Mutating an antibody Fv against a Chitinilyticum thermonuclease family protein

The target is a thermonuclease family protein from Chitinilyticum, possibly a single domain of it. The modelled site spans several strands and nearby loops and helices, mixing hydrophobic side chains, exposed backbone and charged groups.

Target sequence: MVLQGEVVGVSDGDTVTLLGEGRVEYKLRLAYIDSPEKKQAFGQQAKKSLSDMVYRQQIEATITDVDRYGRGVAELRLNGRYVNLEQVAAGYAWVYRQYAKKDLSAGELREFVAAEEAAKAAQRGLWQDGSPTPPWQWRREQKEN

Starting Fv: VH: QVQLVQSGAEVKKPGSSVKVSCKASGGTILLYRISWVRQAPGQGLEWMGWILKFNDRTNYAQKFQGRVIITADESSNTAYMELNSLKSEDTAVYYCAKSHSFIIHTDSDDLPFALDIWGQGTMVTVSS VL: DIVLTQTPLSLPVSLGDQASISCRSSQSRVDDDGDDLFHWYLQKPGQSPKLLIYKASNRASGVPDRFSGSGSGTDFTLKISRVEAEDLGVYFCSQDTEDLRYTFGAGTKLELK

Folding the sequences together gives this model.
């Protein structure tokens, strides 16, 4: 399913609200990636990075599934820019490899992994931390405490 | 408001099949995950499976794998559950229920995994 | 195989009583994000089930605040602070998996003494 709309909200570094046709609002998460949570280290910078790219912009969303939180799993594109990939390249998202391997071609997966590796090597964003905690691990640890 | 209205009661013989319908109003079947849940007389609830029509995905409980077929038709805004090779143990009330959608609504946008709207139920009796 | 064990199976009460229903899962129902994939339903006599509590502790729309859910991981509780006649019926706990496969507990019948 392909939707066109304006990003009217950015919740964190991988979640947006899209205002579509007929003034229908969609809750979307960026496919293949996972960003730091708002209260996690680099969470606010990850949110700001996504917001700077897409907030109030007219975007194209390709939605392929619905996750267990009711978010549409989406590829976001703005004027030929692949927002999911750029968030990784900026150092504000991890490649979620378990799910990315399932849905991406080998070439597409290589692009995501290469962007993540380049961000690490340049110590961009979250990679300024020599031992950053993945968001899925951080979320589990917060719930257990 | 989204409503789910099911087809009427049916009496079937062992070995036959039943197809129960679930028509949506106030929303589109395309975007909702529609589950089927049954309740034998005096018993608890038993999940059978679901369909998500926009990507044609289905998921079936292991117990019903190979006997149940869940479909949906966007043009009629209706989901269907077909149960084959009926036995007397299949005598039950059959419910359809919707879970989450990635559309934000004031009434149910906080209920992503739960079955928030249920049909009225369809009694299926399997007897000789 | 996720098994949900509800206790008690029958709970006789007087109107105005506090009621408490427990549900135990055979495995932790905490997902990768730390959320409990655990819900409560009420089925009143002659009616379809209705969602009461989702994700362990969140009340569904229109559910009175006398209902509260608590617990995490494997042990979950539903409490009613003061039982009213409209609360009578069968309460079901339920869980889902990563791929949204559901199971239900056997139910707890809340009934008058």
């Amino acid at each position: 399913m392909v939707l066109q709309g304006e990003v009217v909200g950015v919740s964190d570094g991988d979640t947006v609200t899209l205002l579509g046709e007929g003034r229908v609002e969609y809750k979307l998460r960026l496919a293949y990636i996972d960003s730091p949570e708002k209260k996690q280290a680099f969470g606010q910078q990850a949110k700001k990075s996504l917001s700077d790219m897409v907030y109030r912009q007219q975007i194209e969303a390709t939605i392929t599934d619905v996750d267990r939180y009711g978010r549409g799993v989406a590829e976001l594109r703005l004027n030929g820019r692949y927002v999911n990939l750029e968030q990784v390249a900026a150092g504000y998202a991890w490649v979620y490899r378990q799910y990315a391997k399932k849905d991406l071609s080998a070439g597409e997966l290589r692009e995501f992994v290469a962007a993540e590796e380049a961000a690490k090597a340049a110590q961009r964003g979250l990679w300024q931390d020599g031992s950053p905690t993945p968001p899925w691990q951080w979320r589990r640890e917060q719930k257990e405490n | 408001q989204v409503q789910l209205v099911q087809s009427g009661a049916e009496v079937k013989k062992p070995g036959s099949s039943v197809k129960v319908s679930c028509k949506a109003s106030g929303g589109t079947i395309l975007l909702y995950r529609i589950s089927w849940v049954r309740q034998a007389p005096g018993q608890g609830l038993e999940w059978m499976g679901w369909i998500l029509k926009f990507n044609d995905r289905t998921n079936y409980a292991q117990k019903f794998q190979g006997r149940v077929i869940i479909t949906a038709d966007e043009s009629s805004n209706t989901a269907y559950m077909e149960l084959n090779s009926l036995k007397s143990e299949d005598t039950a009330v059959y419910y359809c229920a919707k879970s989450h959608s990635f559309i934000i609504h004031t009434d149910s946008d906080d209920l992503p995994f739960a079955l928030d709207i249920w049909g009225q139920g369809t009694m299926v009796t399997v007897s000789s | 195989d996720i098994v949900l064990t509800q206790t008690p199976l029958s709970l006789p009460v007087s109107l105005g009583d506090q009621a408490s229903i427990s549900c135990r899962s055979s495995q932790s129902r905490v997902d990768d994000d730390g959320d409990d994939l655990f819900h409560w339903y009420l089925q009143k006599p002659g009616q379809s089930p209705k969602l009461l509590i989702y994700k362990a502790s969140n009340r569904a729309s229109g559910v009175p605040d006398r209902f509260s859910g608590s617990g995490s991981g494997t042990d979950f509780t539903l409490k009613i602070s003061r039982v009213e006649a409209e609360d009578l019926g069968v309460y079901f706990c339920s869980q889902d998996t990563e791929d949204l496969r559901y199971t239900f507990g056997a139910g707890t019948k809340l009934e008058l003494k």

Antibody residues are labelled heavy or light and numbered sequentially along each chain. Every structure and outcome here is computed by predicting and comparing complexes, and none is measured.

1. Heavy Phe113 to Tyr is predicted to bind less well than the starting Fv, our initial working design. In CDR-H3, the Phe rests against target Tyr69, whereas the Tyr lies against target Arg68 and hydrogen bonds to the Tyr69 backbone. The new bond apparently does not pay for the altered packing, and the mutation is dropped.

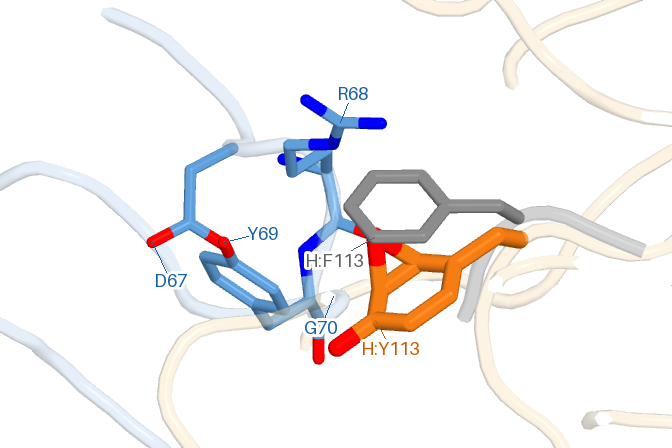
Heavy Phe113 to Tyr, with the old side chain gray, the new one orange, and target Asp67, Arg68, Tyr69 and Gly70 blue. The close-ups each come from a single predicted structure, whose polar contacts are dashed; the text follows the consensus of the predictions, so the two can differ.

2. Heavy Ile104 to Tyr with light Asp36 to Tyr gives far weaker computed binding. Heavy Ile104 pairs its backbone with target Glu25 and touches target Lys27, while light Asp36 only grazes target Lys143. The variant cannot be placed reliably, so although added bulk is a plausible cause, neither mutation can be singled out.

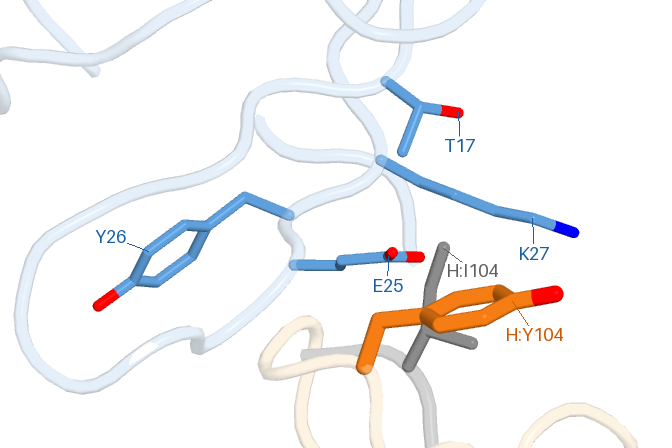
Heavy Ile104 to Tyr beside target Thr17, Glu25, Tyr26 and Lys27.

3. It would seem that heavy Phe102 to Leu with heavy Phe113 to Thr leaves predicted affinity far lower. Heavy Phe102 nestles among target Tyr26, Ile63, Val66, Arg71 and Gly72, and heavy Phe113 meets target Tyr69. Smaller side chains may cover these surfaces poorly, but there is no trustworthy structure to check.

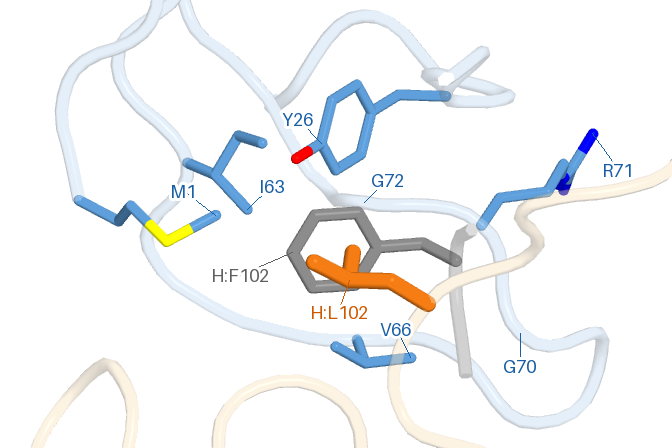
Heavy Phe102 to Leu among target Tyr26, Ile63, Val66 and Arg71.

4. The heavy Asp109 to Asn variant, modelled with the target, is seemingly a stronger binder and becomes the working design. Neither version of this CDR-H3 residue touches the target steadily, but light Asp32 gains packing and a salt bridge with target Arg71. Removing the charge may act indirectly, through how the loops settle.

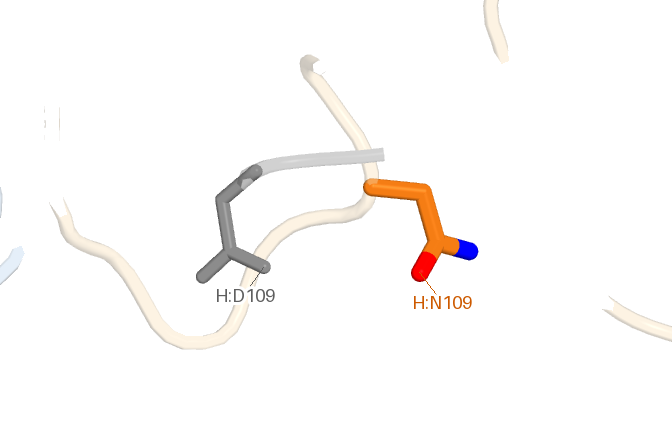
Heavy Asp109 to Asn, with the old binder laid onto the new pose and no target residue close enough to draw.

5. Against the working design, heavy Phe113 to Asn with light Asp32 to Glu likely loses heavily on predicted binding. The binder shifts, and heavy Asn113 hydrogen bonds to the backbone of target Arg68, where the Phe had only brushed target Gly70. Light Glu32 reaches target Tyr96 and Arg140, giving up the Asp's salt bridges to target Lys27 and Arg71. Those losses may outweigh the gains.

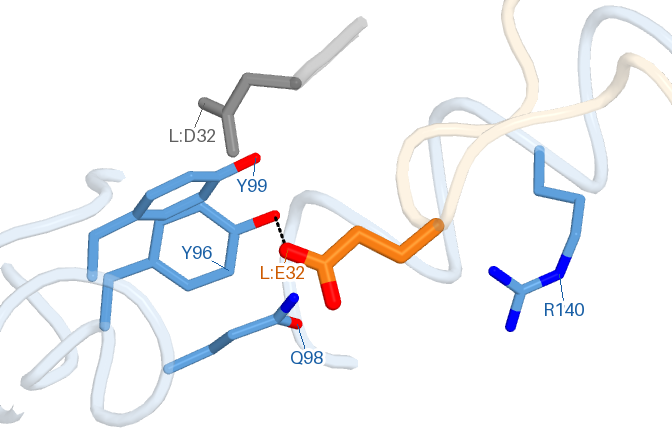
Light Asp32 to Glu near target Tyr96 and Arg140, with the old binder laid onto the new pose.

6. Heavy Phe54 to Gln, heavy Ile103 to His, heavy Phe113 to Leu and light Asp32 to Trp together are expected to bind far more loosely. The set removes a CDR-H2 ring lying on target Met1 and Ile63 through Asp65, along with the charge paired with target Lys27 and Arg71. No dependable pose emerges, and the blame cannot be divided.

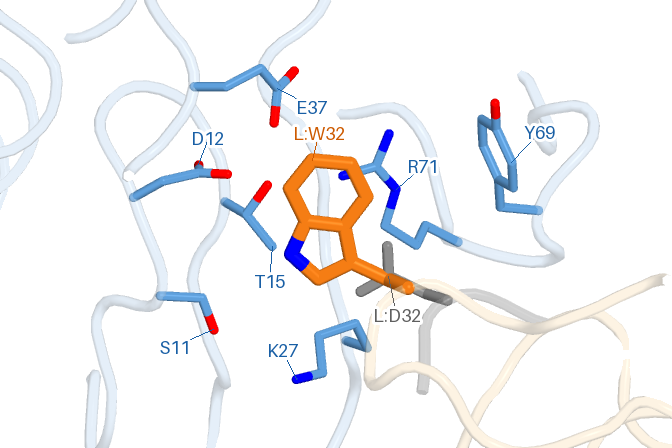
Light Asp32 to Trp near target Lys27, Glu37, Tyr69 and Arg71.

7. Prediction places heavy Leu111 to Tyr below the working design. Neither side chain makes steady target contact. Elsewhere, heavy Asn55 and light Arg29 lose hydrogen bonds to the target backbone, and light Asp32 swaps its salt bridge from target Lys27 to Arg68, suggesting an indirect effect.

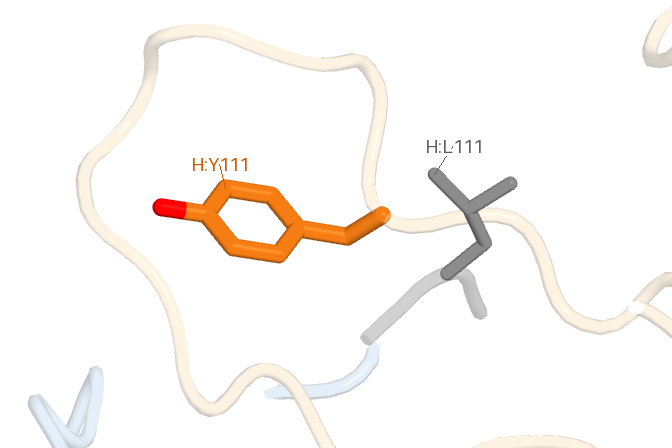
Heavy Leu111 to Tyr, with the old binder overlaid on the new pose and no target residue within drawing range.

8. Light Asp32 to Glu, now alone, gives weaker computed binding. The salt bridges to target Lys27 and Arg71 survive, but the backbone hydrogen bond with target Tyr69 goes. Since the charge is unchanged, the extra methylene probably suits this stretch of CDR-L1 less well.

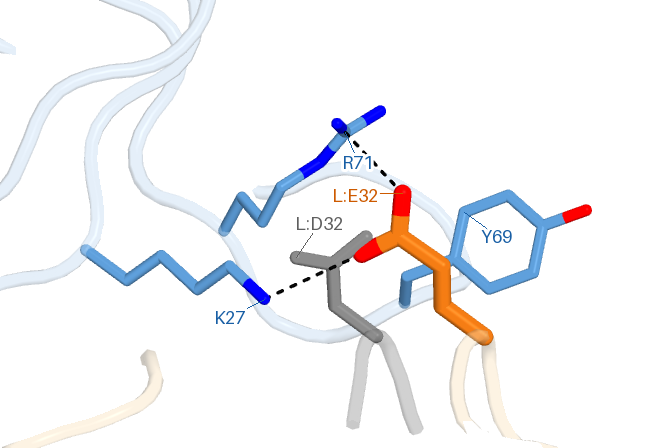
Light Asp32 to Glu with target Lys27, Tyr69 and Arg71.

9. It would seem that heavy Arg57 to Lys, heavy Leu111 to Tyr, heavy Phe113 to Asn and light Asp33 to Tyr leave predicted affinity higher, and all four are kept. Light Tyr33 trades a salt bridge with target Lys27 for a hydrogen bond to target Glu37 and packing against Glu37, Tyr69 and Arg139. Heavy Asn113 bonds to the target Arg68 backbone, heavy Lys57 retains the salt bridge to target Asp65, and heavy Tyr111 has no steady contact. The pose also shifts, pairing the backbones of heavy Phe102 and target Lys27. No single mutation earns the credit, and two appeared in losing variants, so context may matter.

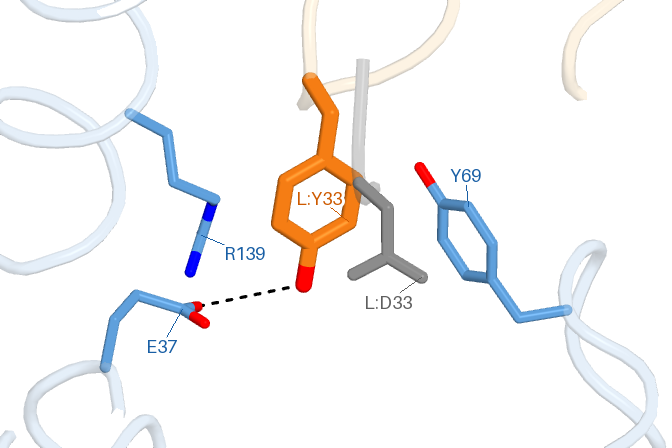
Light Asp33 to Tyr beside target Glu37, Tyr69 and Arg139, with the old binder laid onto the new pose.

10. Against this working design, light Asp32 to Tyr likely loses by a wide margin in predicted binding. The Asp forms a salt bridge with target Arg68 and hydrogen bonds to target Tyr69. The Tyr turns toward target Asp34 and Arg139, while neighbouring light Tyr33 loses target Glu37. A large neutral ring seems to disrupt the local network.

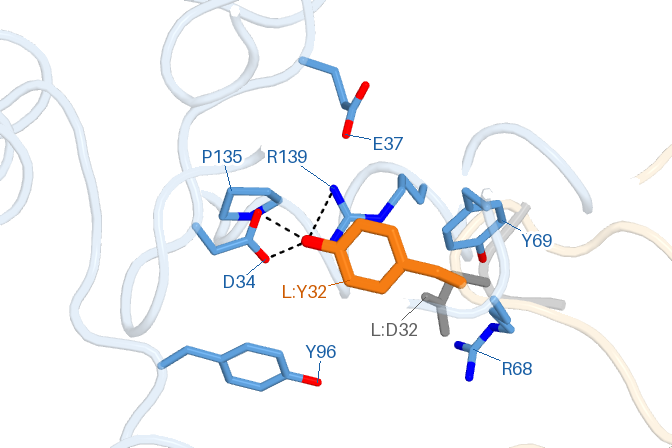
Light Asp32 to Tyr amid target Asp34, Glu37, Arg68, Tyr69 and Arg139.

11. The heavy Phe102 to Trp variant is modelled as a weaker binder. Trp keeps the Phe's packing partners and adds target Met1 and Leu3, but loses the backbone hydrogen bond with target Lys27. The larger ring may push the loop away from that strand.

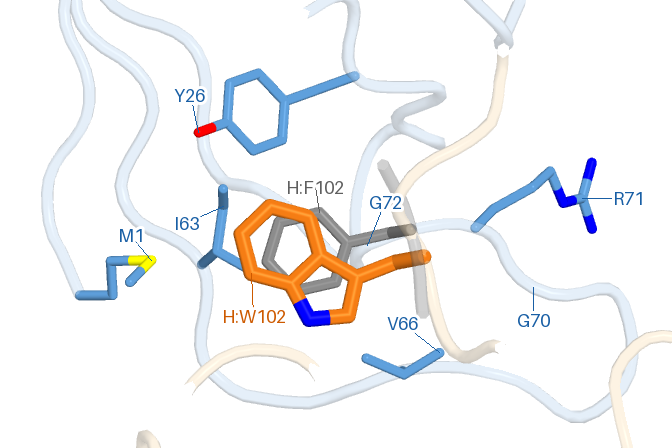
Heavy Phe102 to Trp among target Met1, Tyr26, Ile63 and Val66.

12. Heavy Tyr32 to Ser with heavy Ser108 to Asn is expected to bind more tightly, and both join the working design. Neither position contacts the target steadily, before or after. However, heavy Arg33 gains a salt bridge to target Asp65 and a hydrogen bond to the target Val66 backbone, and heavy Phe102 reaches target Leu28. These indirect gains may outweigh the bonds that heavy Asn113 and light Asp32 lose with target Arg68.

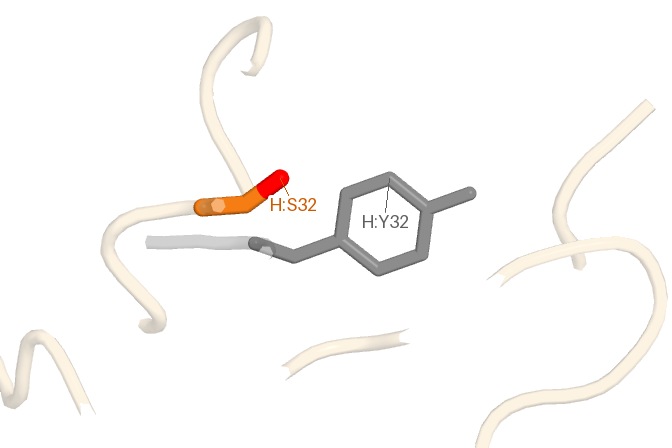
Heavy Tyr32 to Ser, with no target residue near enough to show.

13. Prediction places heavy Leu31 to Pro with light Tyr33 to Phe below the working design. The Pro gives up the Leu's contact with target Met1 and merely skims target Val66. The Phe preserves the ring's packing but lacks the hydroxyl that bonds to target Glu37. Either loss could be responsible.

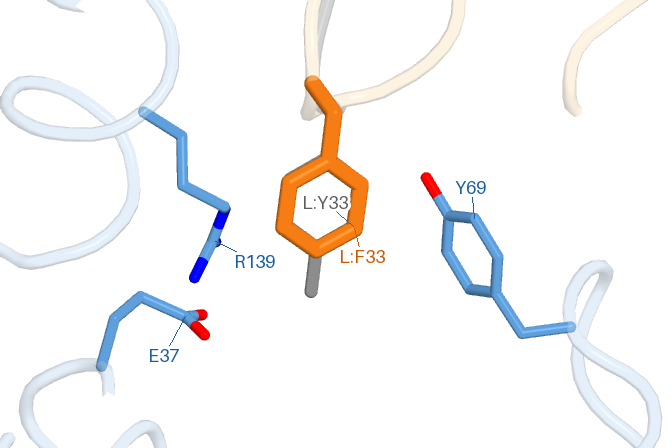
Light Tyr33 to Phe beside target Glu37, Tyr69 and Arg139.

14. Heavy Asn55 to Phe gives much weaker computed binding. The hydrogen bond to the target Thr64 backbone disappears, and the new ring lies on target Ile63, Thr64 and Asp65, exactly the contacts heavy Phe54 loses. The adjacent rings appear to compete for one surface.

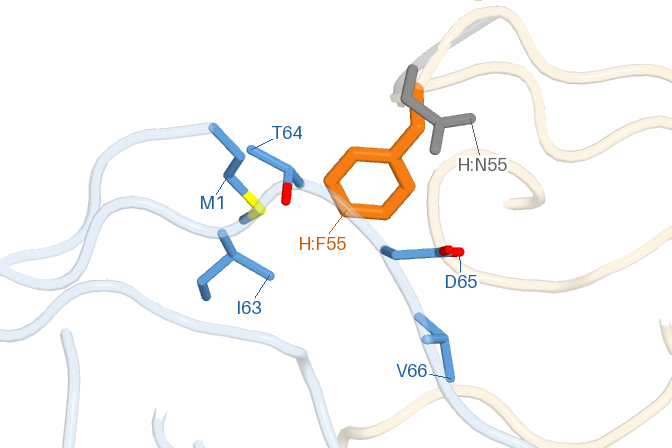
Heavy Asn55 to Phe near target Met1 and Ile63 through Val66.

15. It would seem that heavy Ile103 to Val leaves predicted affinity about where it was, so Ile stays. Both branched side chains sit against target Val24 and Tyr26, suggesting that the extra methyl matters little. Some contacts change elsewhere, including loss of the bond between light Tyr33 and target Glu37, without a clear net cost.

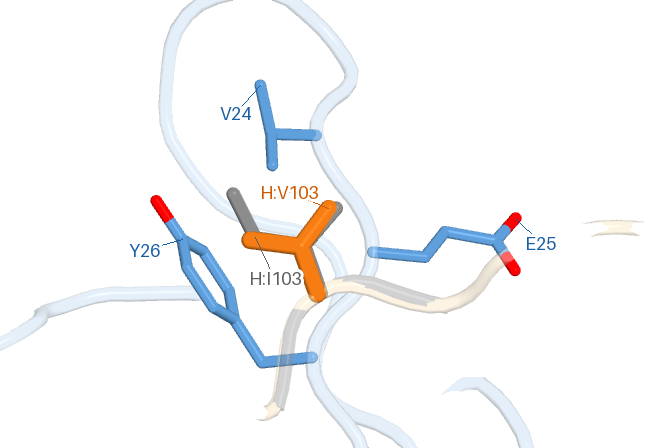
Heavy Ile103 to Val against target Val24, Glu25 and Tyr26.

The best design overall is variant 12, predicted to bind far better than the start. It carries heavy Tyr32 to Ser, Arg57 to Lys, Ser108 to Asn, Asp109 to Asn, Leu111 to Tyr and Phe113 to Asn, plus light Asp33 to Tyr.

Final Fv: VH: QVQLVQSGAEVKKPGSSVKVSCKASGGTILLSRISWVRQAPGQGLEWMGWILKFNDKTNYAQKFQGRVIITADESSNTAYMELNSLKSEDTAVYYCAKSHSFIIHTDNNDYPNALDIWGQGTMVTVSS VL: DIVLTQTPLSLPVSLGDQASISCRSSQSRVDDYGDDLFHWYLQKPGQSPKLLIYKASNRASGVPDRFSGSGSGTDFTLKISRVEAEDLGVYFCSQDTEDLRYTFGAGTKLELK

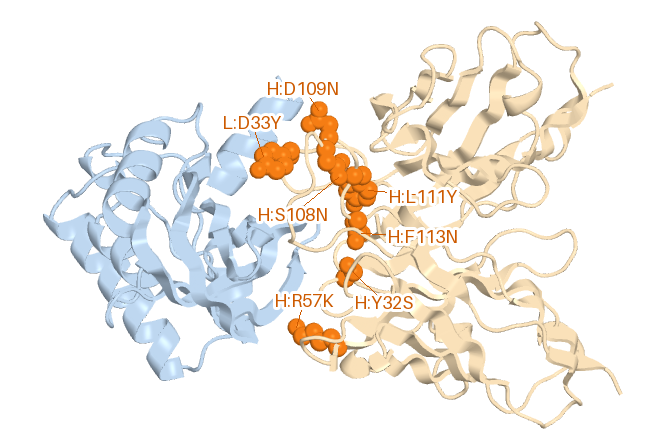
The whole final complex, with the target pale blue, the binder pale orange and side chains that differ from the start as orange spheres.

On the target's strands, the predictions favor hydrophobic packing combined with backbone pairing. That means Phe at heavy 102, Ile or Val at heavy 103, and retaining heavy Ile104 beside target Glu25. Around target Ile63 through Val66, they favor a ring at heavy 54, a small polar Asn at heavy 55, and positive side chains at heavy 33 and 57 facing target Asp65.

Near target Arg68 and Tyr69, they favor a short Asp at light 32. Tyr at light 33 fits against target Glu37 and Arg139, though its contribution is never isolated. Positions without direct contact also count, with neutral Asn preferred over Asp at heavy 109.

The predictions argue against enlarging heavy Phe102 or light Asp32, and against a second ring beside heavy Phe54. In each case, new contacts come at the expense of existing ones.